# Redesigning an antibody against HlyU

The target was the transcriptional activator HlyU from Polymorphum gilvum.

Target sequence: MGKIFGSLFKGDTKGDREPETVEVEYNGYRIVAAPRQANGQWQVAGRIVLETEGTLRQHEFVRADHLSSREDAADFTVRKAKLMIDQQGERIFG

Starting antibody Fv, numbered sequentially along each chain: VH: EVQLVESGGGLVQPGGSLRLSCAASGFTFSDYDIHWVRQAPGKGLEWVAVILPGYGSTAYADSVKGRFTISADTSKNTAYLQMNSLRAEDTAVYYCARELNPYYPVIAYWGQGTLVTVSS VL: DIQMTQSPSSLSASVGDRVTITCRASQDVEVSLAWYQQKPGKAPKLLIYSANFLQSGVPSRFSGSGSGTDFTLTISSLQPEDFATYYCQQNFFMLYTFGQGTKVEIK

The two are predicted to dock like this:
Amino acid sequence: MGKIFGSLFKGDTKGDREPETVEVEYNGYRIVAAPRQANGQWQVAGRIVLETEGTLRQHEFVRADHLSSREDAADFTVRKAKLMIDQQGERIFG
Amino acid sequence: EVQLVESGGGLVQPGGSLRLSCAASGFTFSDYDIHWVRQAPGKGLEWVAVILPGYGSTAYADSVKGRFTISADTSKNTAYLQMNSLRAEDTAVYYCARELNPYYPVIAYWGQGTLVTVSS
Amino acid sequence: DIQMTQSPSSLSASVGDRVTITCRASQDVEVSLAWYQQKPGKAPKLLIYSANFLQSGVPSRFSGSGSGTDFTLTISSLQPEDFATYYCQQNFFMLYTFGQGTKVEIK
């Protein structure tokens, strides 16, 4: 009987190689850039977090933009998040 | 207030070249992805290309890859579409477009379009 | 490559009818799906973004639903000005693929 090769061949199945996130403080918000690896590129993704009086509000976003390096995708994510905070403030959380 | 104005369309022979321009105003040009979308007469919308002006990164539809080049001049708030090796199937109205906001990468603002006709 | 398939390709309906248009993605696009209306000779107009958010200035008779691969645009009570072609578009992958369109004709 064949072994469970599908699960064994996920490369990093047992891996502890989760990519580190980039966190930036901006105007009282915390920006967490967490680009997603896809087909040798990095998709722009992250979340904007605001804690007020013990209440944590956050909004996740994913963009179509893909960049060739994780660092560039993270920088792009932070830049877009800063623009959103500047334009909308707490209205991000709807 | 957001305005996008395409120019440079016209009649061109197969195998020829044409450069389209998209003059942008009413927003900080480098903050937004800029797209080209085309529509052949009587046909549906076809996305063509995108540029991320702050990073210079681009992507293309397979139908135009290797023949078309999107670029931007941030100092002039203008995006361009260089179209080489034109074919009859490239005949279309070409729209320049901008995403809604930095959060949602959905196309929301469109120019009026410029017609490109590729014909002998 | 991601394919976006709309159904139906065309439909005829009367003023006041409820109209439903579907869009199927060949891959999971989460909620990154937009709907556009286009009238002859005009640029497209954004109706719905992120699957179910109504764009400013769009009448409340328009609504969107779905996630993943299956999405729906609904017009709750068709009006004469809704005669148009409707397109879905995914914006989860960098190719920004449009569906082939659905032409809505008023009887």

All structures and effects on binding were computed rather than measured.

## Variant 1

H:p.Tyr103Val/H:p.Pro105Tyr was predicted to diminish binding (H: and L: mark the antibody's heavy and light chains; target residues have no prefix). In CDR-H3, H:Tyr103 had rested against Ile48, His59, Phe61 and Met84, hydrogen bonding to His59 and the Glu60 backbone. Valine reached only Met84. H:Tyr105 kept the proline's contact with Arg63 and added Val62, but this may not have compensated for an underfilled hydrophobic patch. The starting design remained the parent sequence.

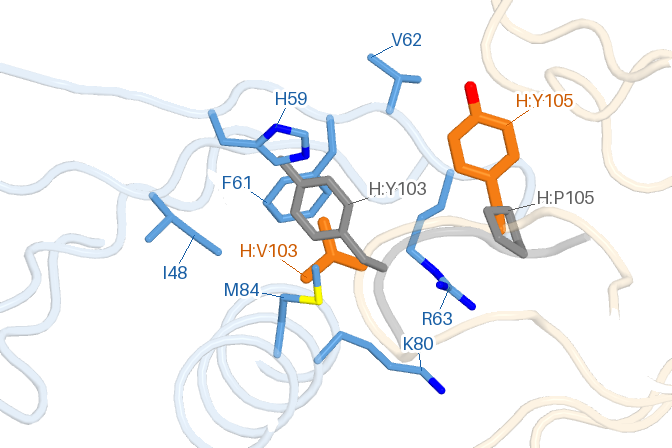
H:p.Tyr103Val/H:p.Pro105Tyr, with old side chains in gray, new ones in orange, and target residues including His59, Phe61, Arg63 and Met84 in blue. The close-ups each come from a single predicted structure, whose polar contacts are dashed; a bond that most other predictions lack is treated as absent in the text.

## Variant 2

With H:p.Gly54Phe/L:p.Phe92Glu/L:p.Phe93Ile, computed binding went down. H:Phe54 settled against Arg79, which glycine had only grazed, while L:Ile93 stayed as peripheral as its predecessor. In CDR-L3, L:Glu92 lost the phenylalanine's packing against Val62 and its backbone hydrogen bond to Gln43. A carboxylate is a poor partner for valine, making this a plausible cause, although hydrogen bonds from H:Ser30 to Arg79 and H:Tyr103 to Glu60 also disappeared.

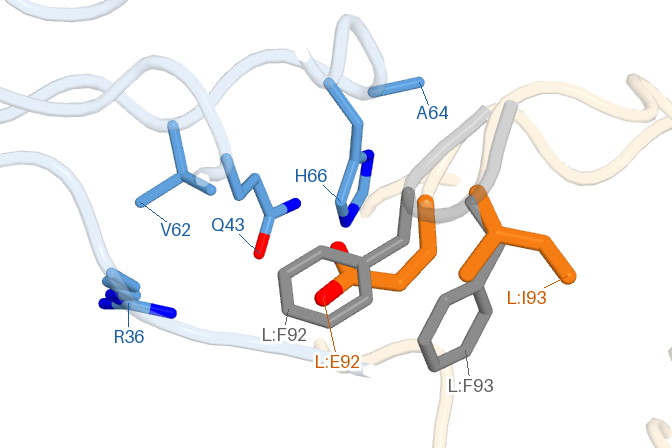
L:p.Phe92Glu/L:p.Phe93Ile beside target Gln43, Val62 and Ala64.

## Variant 3

The modelled interface deteriorated sharply with H:p.Tyr32Ile/H:p.Glu99Asp/H:p.Tyr103His. In the parent sequence, H:Tyr32 hydrogen bonded to Gln87, H:Glu99 formed salt bridges with Arg63 and Lys80, and H:Tyr103 covered the patch around Phe61. The variant could not be placed reliably, so its contacts were unknown. Removing a hydroxyl, shortening an acid and shrinking a ring could each have contributed.

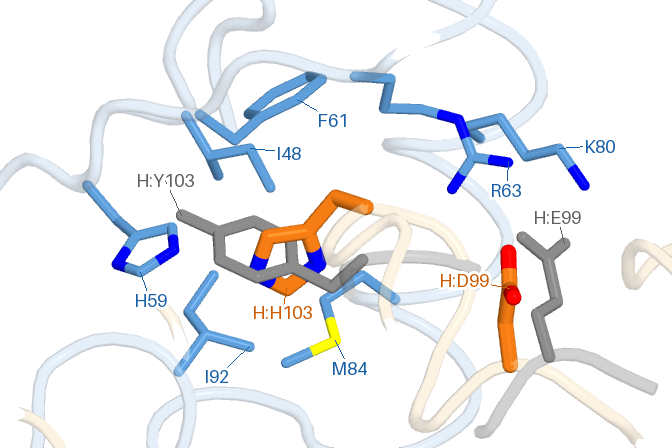
H:p.Glu99Asp/H:p.Tyr103His with target Phe61, Arg63, Lys80 and Met84.

## Variant 4

H:p.Leu52Arg/L:p.Glu30Arg/L:p.Tyr96His was predicted to destabilize the complex severely. H:Leu52 had lain against Asp65 and Phe76, L:Glu30 had paired with Arg36, and L:Tyr96 had touched Ala64. No dependable binding arrangement emerged for their replacements. Charge reversal opposite Arg36 probably introduced repulsion, and an arginine beside Phe76 may have fitted less comfortably than the nonpolar leucine.

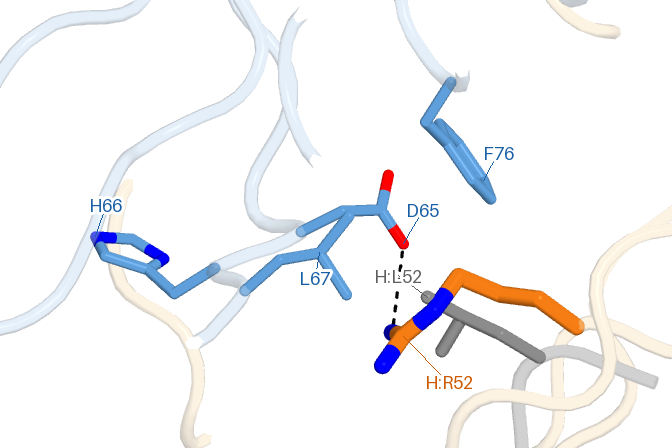
H:p.Leu52Arg near target Asp65, His66, Leu67 and Phe76.

## Variant 5

Computed binding went down steeply for H:p.Asp31Thr/H:p.Tyr55Phe/H:p.Ser57Val. H:Thr31 preserved contacts with Lys80 and Leu83 but lacked the aspartate's salt bridge to Arg79. H:Phe55 leaned on Phe76 and Arg79, without the tyrosine's hydrogen bonds to Asp75 and the Phe76 backbone. H:Val57 engaged Leu67 more closely than serine had. That modest nonpolar gain seemed insufficient to pay for the missing polar interactions.

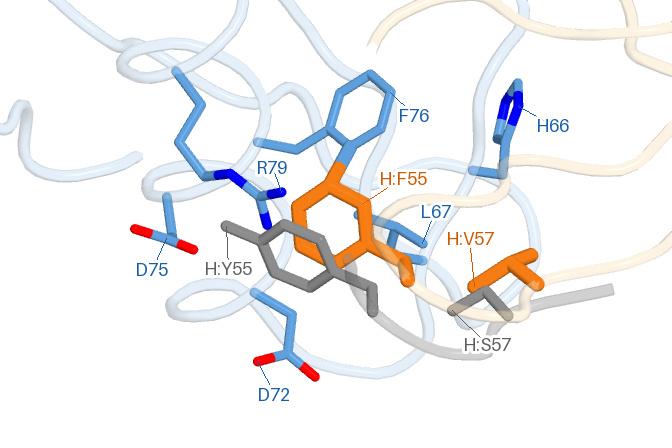
H:p.Tyr55Phe/H:p.Ser57Val alongside target Leu67, Asp75, Phe76 and Arg79.

## Variant 6

H:p.Tyr103Leu/H:p.Tyr104Trp/L:p.Phe92Tyr was predicted to boost binding and became the parent sequence. H:Leu103 retained Phe61 and Met84, touched Lys80 and made a backbone hydrogen bond to Arg63. It released His59, but H:Trp104 now packed against and hydrogen bonded to that histidine, which H:Tyr104 had only brushed. The neighbours thus appeared to share the old job of H:Tyr103. L:Tyr92 kept a ring against Val62 and added a hydrogen bond to Arg36. The individual contributions could not be separated.

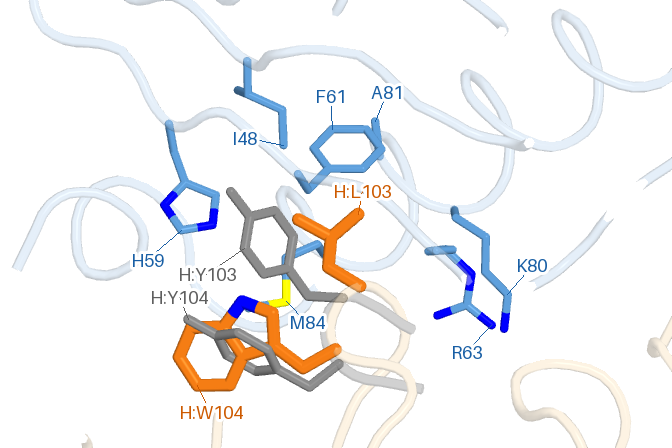
H:p.Tyr103Leu/H:p.Tyr104Trp with target His59, Phe61, Arg63 and Met84.

## Variant 7

After H:p.Asn101Trp/H:p.Leu103Gly, the modelled interface deteriorated greatly relative to the new parent sequence. Both original residues had contacted Met84, and the leucine also reached Phe61 and Lys80. The variant's position on the target was too uncertain to assign contacts. Glycine presumably left the hydrophobic patch uncovered, while tryptophan may have crowded a space suited to asparagine.

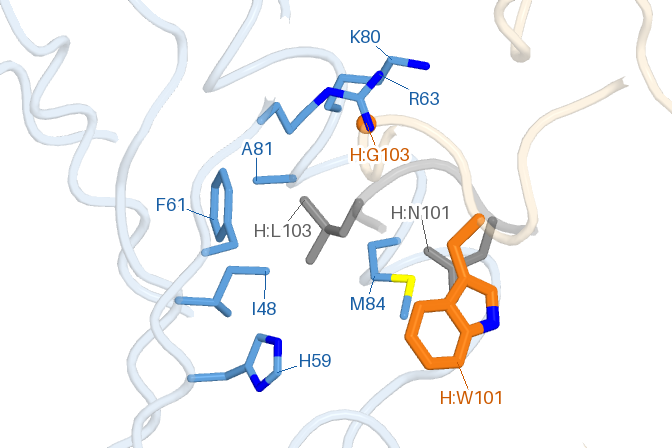
H:p.Asn101Trp/H:p.Leu103Gly superimposed on the earlier design's pose, near target Phe61, Lys80 and Met84.

## Variant 8

H:p.Pro105Ser/L:p.Asn91Tyr was predicted to stabilize the complex, and both replacements were carried forward. H:Ser105 stayed against Arg63 and added a hydrogen bond to the Ala64 backbone, which proline cannot donate. L:Tyr91, like the asparagine, only skimmed Ala64. Elsewhere, H:Tyr55 gained contact with Asp72 and H:Leu103 lost Lys80. The serine's hydrogen bond offered the simplest explanation, though that replacement was not tested alone.

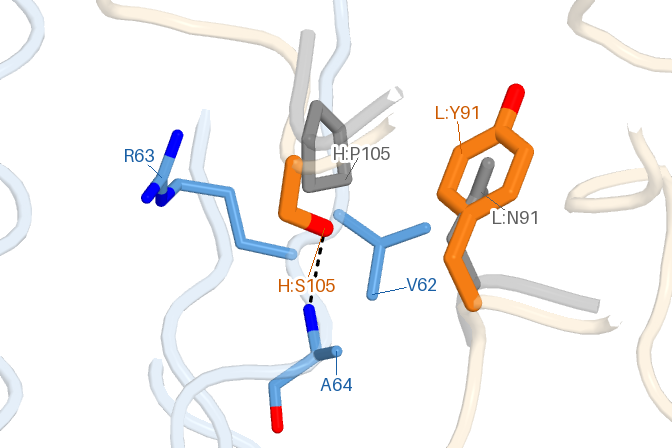
H:p.Pro105Ser/L:p.Asn91Tyr beside target Val62, Arg63 and Ala64.

## Variant 9

H:p.Pro102Arg/L:p.Tyr96Leu sent computed binding far down. H:Arg102 retained the proline's backbone hydrogen bond to Arg63 and contact with Leu83, and hydrogen bonded to Gln87. However, neighbouring H:Leu103 and H:Ser105 lost their Arg63 contacts, suggesting that proline had helped shape the loop. L:Leu96 also gave up the tyrosine's hydrogen bond to Asp65 and scarcely reached Ala64, so either replacement could have been responsible.

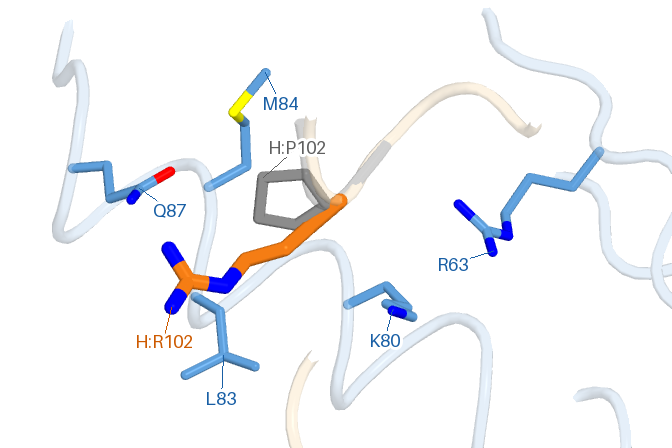
H:p.Pro102Arg among target Arg63, Lys80, Leu83 and Gln87.

## Variant 10

H:p.Tyr55Gly/H:p.Leu103Trp/L:p.Tyr96Met was predicted to diminish binding substantially. H:Trp103 spread further than leucine, adding Arg47, His59 and Ala81, though it lacked the backbone hydrogen bond to Arg63. H:Gly55 abandoned the tyrosine's contacts with Asp72, Asp75 and Phe76, and L:Met96 lost the hydrogen bond to Asp65. Those losses may have outweighed the broader packing, leaving the tryptophan's own value unresolved.

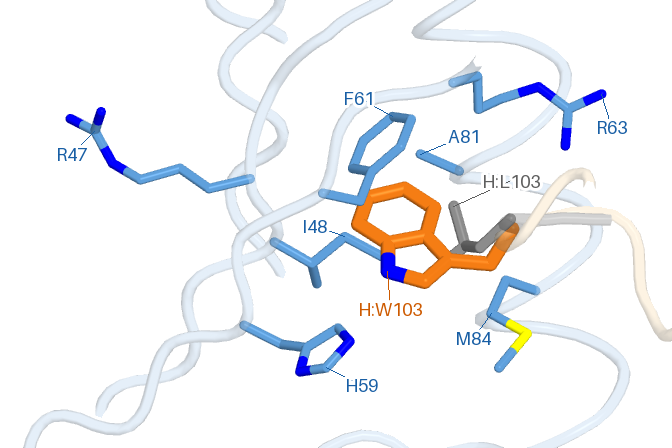
H:p.Leu103Trp with target Arg47, Ile48, His59, Phe61 and Met84.

## Variant 11

The modelled interface deteriorated with H:p.Asn101Thr/L:p.Glu30Leu/L:p.Tyr91Asn. H:Thr101 made only glancing contact with Met84, where asparagine had packed. In CDR-L1, the uncharged L:Leu30 could not maintain the salt bridge to Arg36. Restoring L:Asn91 left its marginal contact with Ala64 unchanged. H:Leu103 and H:Ser105 also lost contacts with Arg63, so a looser hold on both target arginines was a plausible explanation.

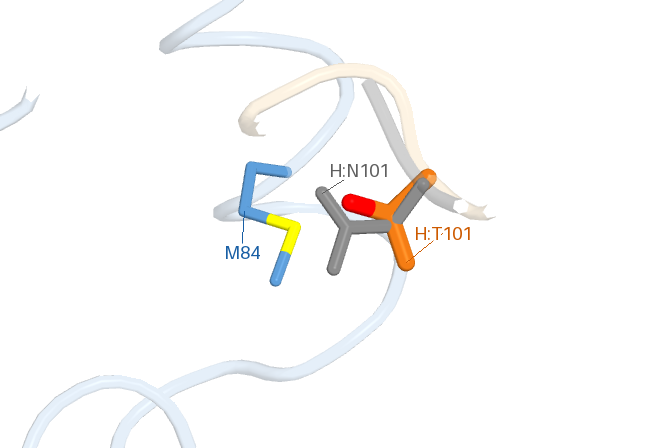
H:p.Asn101Thr next to target Met84.

## Variant 12

H:p.Gly54Asn/H:p.Ser57Asn left computed binding essentially unchanged, and the parent sequence was retained. In CDR-H2, H:Asn54 hardly engaged Arg79, much like glycine, while H:Asn57 made firmer contact with Leu67 than serine had. Hydrogen bonds from the H:Pro53 backbone to Arg79 and from L:Tyr96 to Asp65 disappeared. Either the changes balanced out or those bonds mattered little by themselves.

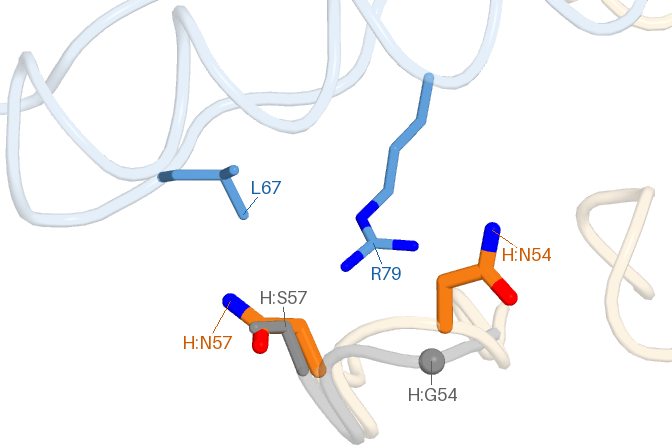
H:p.Gly54Asn/H:p.Ser57Asn near target Leu67 and Arg79.

## Variant 13

H:p.Pro102Gly/L:p.Glu30Val was predicted to destabilize the complex. H:Gly102 kept the backbone hydrogen bond to Arg63 but had no ring to place against Leu83 and Gln87. L:Val30 made no lasting contact where glutamate had paired with Arg36. H:Leu103 again lost its backbone bond to Arg63. A floppier CDR-H3 and the missing salt bridge were both credible costs.

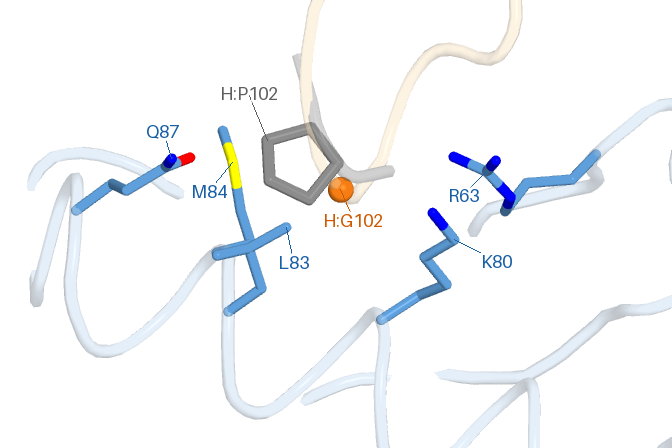
H:p.Pro102Gly with target Arg63, Leu83 and Gln87.

## Variant 14

With H:p.Asp33Glu/H:p.Pro102Glu, computed binding went down markedly. H:Glu33 resembled the aspartate, pairing with Arg63 while lying near the like-charged Asp65. H:Glu102 preserved the proline's contacts with Arg63 and Leu83 and hydrogen bonded to Gln87. The bonds lost elsewhere were those shed harmlessly in variant 12, so the contacts did not explain so large a drop. Losing proline's rigidity may have contributed.

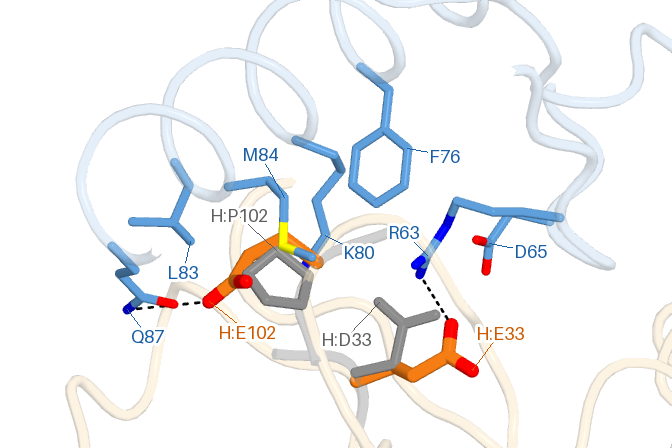
H:p.Asp33Glu/H:p.Pro102Glu alongside target Arg63, Asp65, Lys80 and Gln87.

## Variant 15

The modelled interface improved with H:p.Gly54Phe/H:p.Tyr55Lys, which became the parent sequence. Where glycine had only grazed Arg79, H:Phe54 lay along the target helix against Phe76, Arg79, Lys80 and Leu83. The long nonpolar stems of arginine and lysine can cradle such a ring. H:Lys55 traded the tyrosine's packing and hydrogen bonding for a salt bridge with Asp72. In variant 2, H:Phe54 had reached only Arg79, so removing the adjacent tyrosine may have opened its way to Phe76.

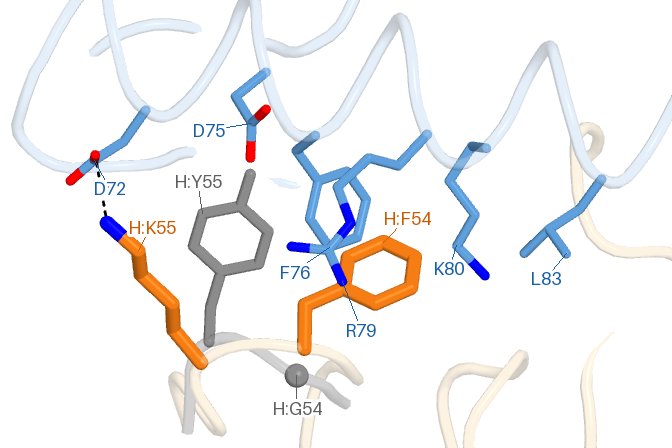
H:p.Gly54Phe/H:p.Tyr55Lys beside target Asp72, Phe76, Arg79, Lys80 and Leu83.

## Variant 16

H:p.Asp31Tyr/L:p.Tyr92Arg was predicted to diminish binding strongly. H:Tyr31 retained the aspartate's contacts with Lys80 and Leu83 and added packing against Arg79. L:Arg92 kept only the backbone hydrogen bond to Gln43, losing the tyrosine's packing against Gln43 and Val62 and its hydrogen bond to Arg36. Positive charge near Arg36 may have compounded the damage, as may the loss of the salt bridge between H:Asp33 and Lys80.

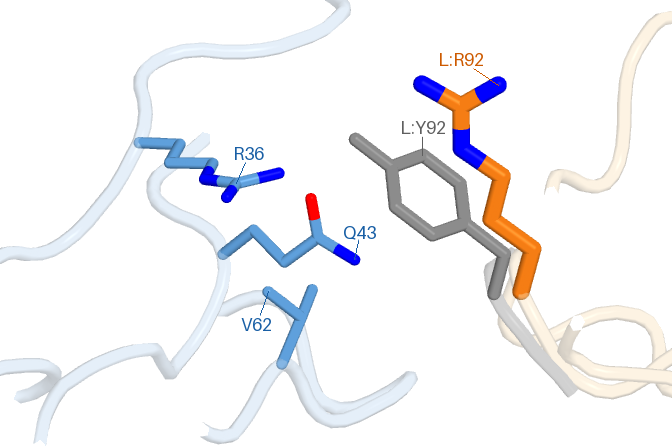
L:p.Tyr92Arg with target Arg36, Gln43 and Val62.

## Variant 17

Computed binding went down for H:p.Lys55Phe/H:p.Asn101Ser/L:p.Met94Tyr, so the parent sequence stood. H:Phe55 touched Asp72, Asp75 and Phe76 but could not form the lysine's salt bridge. H:Ser101 largely withdrew from Met84, and L:Tyr94 made only faint contacts where methionine had fitted against Asp65 and His66. A rigid ring may have followed that target loop less well, but any of these replacements could have contributed.

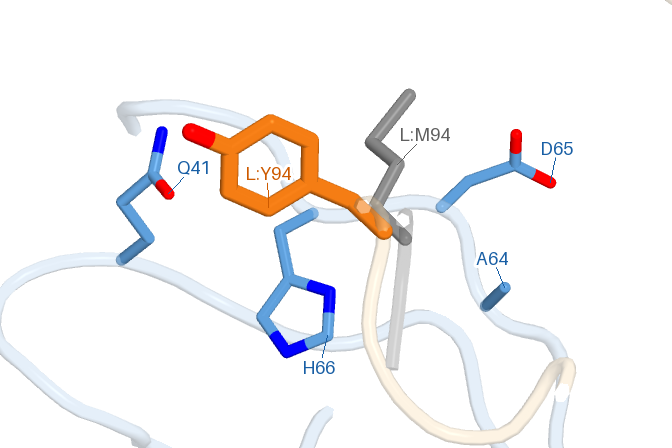
L:p.Met94Tyr near target Gln41, Ala64, Asp65 and His66.

## The resulting design

Variant 15 was the best overall, with far better predicted binding than the starting antibody. It carried H:p.Gly54Phe/H:p.Tyr55Lys/H:p.Tyr103Leu/H:p.Tyr104Trp/H:p.Pro105Ser and L:p.Asn91Tyr/L:p.Phe92Tyr, accumulated in variants 6, 8 and 15.

Final sequence: VH: EVQLVESGGGLVQPGGSLRLSCAASGFTFSDYDIHWVRQAPGKGLEWVAVILPFKGSTAYADSVKGRFTISADTSKNTAYLQMNSLRAEDTAVYYCARELNPLWSVIAYWGQGTLVTVSS VL: DIQMTQSPSSLSASVGDRVTITCRASQDVEVSLAWYQQKPGKAPKLLIYSANFLQSGVPSRFSGSGSGTDFTLTISSLQPEDFATYYCQQYYFMLYTFGQGTKVEIK

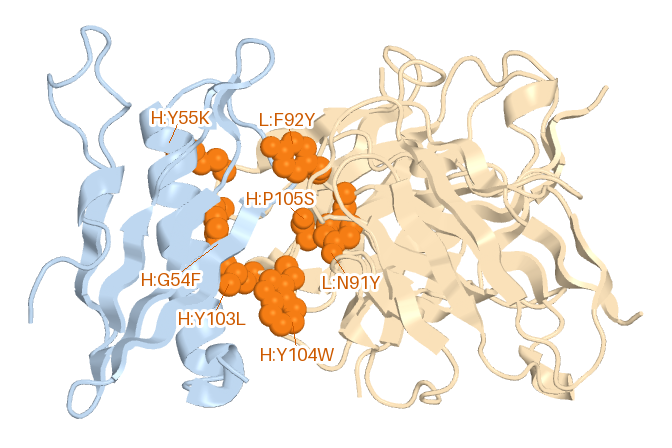
The whole final complex, with the target in pale blue, the antibody in pale orange and side chains that differ from the start as orange spheres.

## What HlyU wanted from a binder

Because replacements came in groups, preferences at single positions were inferred. Along the target helix, the predictions favored an aromatic H:Phe54 against Phe76 and Leu83, together with a positive H:Lys55 facing Asp72. The acidic H:Asp33 and H:Glu99 complemented Arg63 and Lys80.

In CDR-H3, they favored H:Asn101 against Met84, a rigid H:Pro102, a hydrophobic H:Leu103 over Phe61 and Met84, an aromatic hydrogen-bond donor in H:Trp104 at His59, and a small polar H:Ser105 beside the Ala64 backbone. On the light chain, they preferred acidic L:Glu30 and hydroxyl-bearing L:Tyr92 around Arg36, with flexible L:Met94 and aromatic L:Tyr96 along the loop from Ala64 to His66.

The predictions disfavored combinations that put positive charge near Arg36, removed its acidic partner, replaced H:Pro102, shrank heavy-chain position 103 to valine or glycine, or stripped the ring from light-chain position 92 or 96. Extra packing in one place generally failed to rescue computed binding when established contacts elsewhere were left uncovered.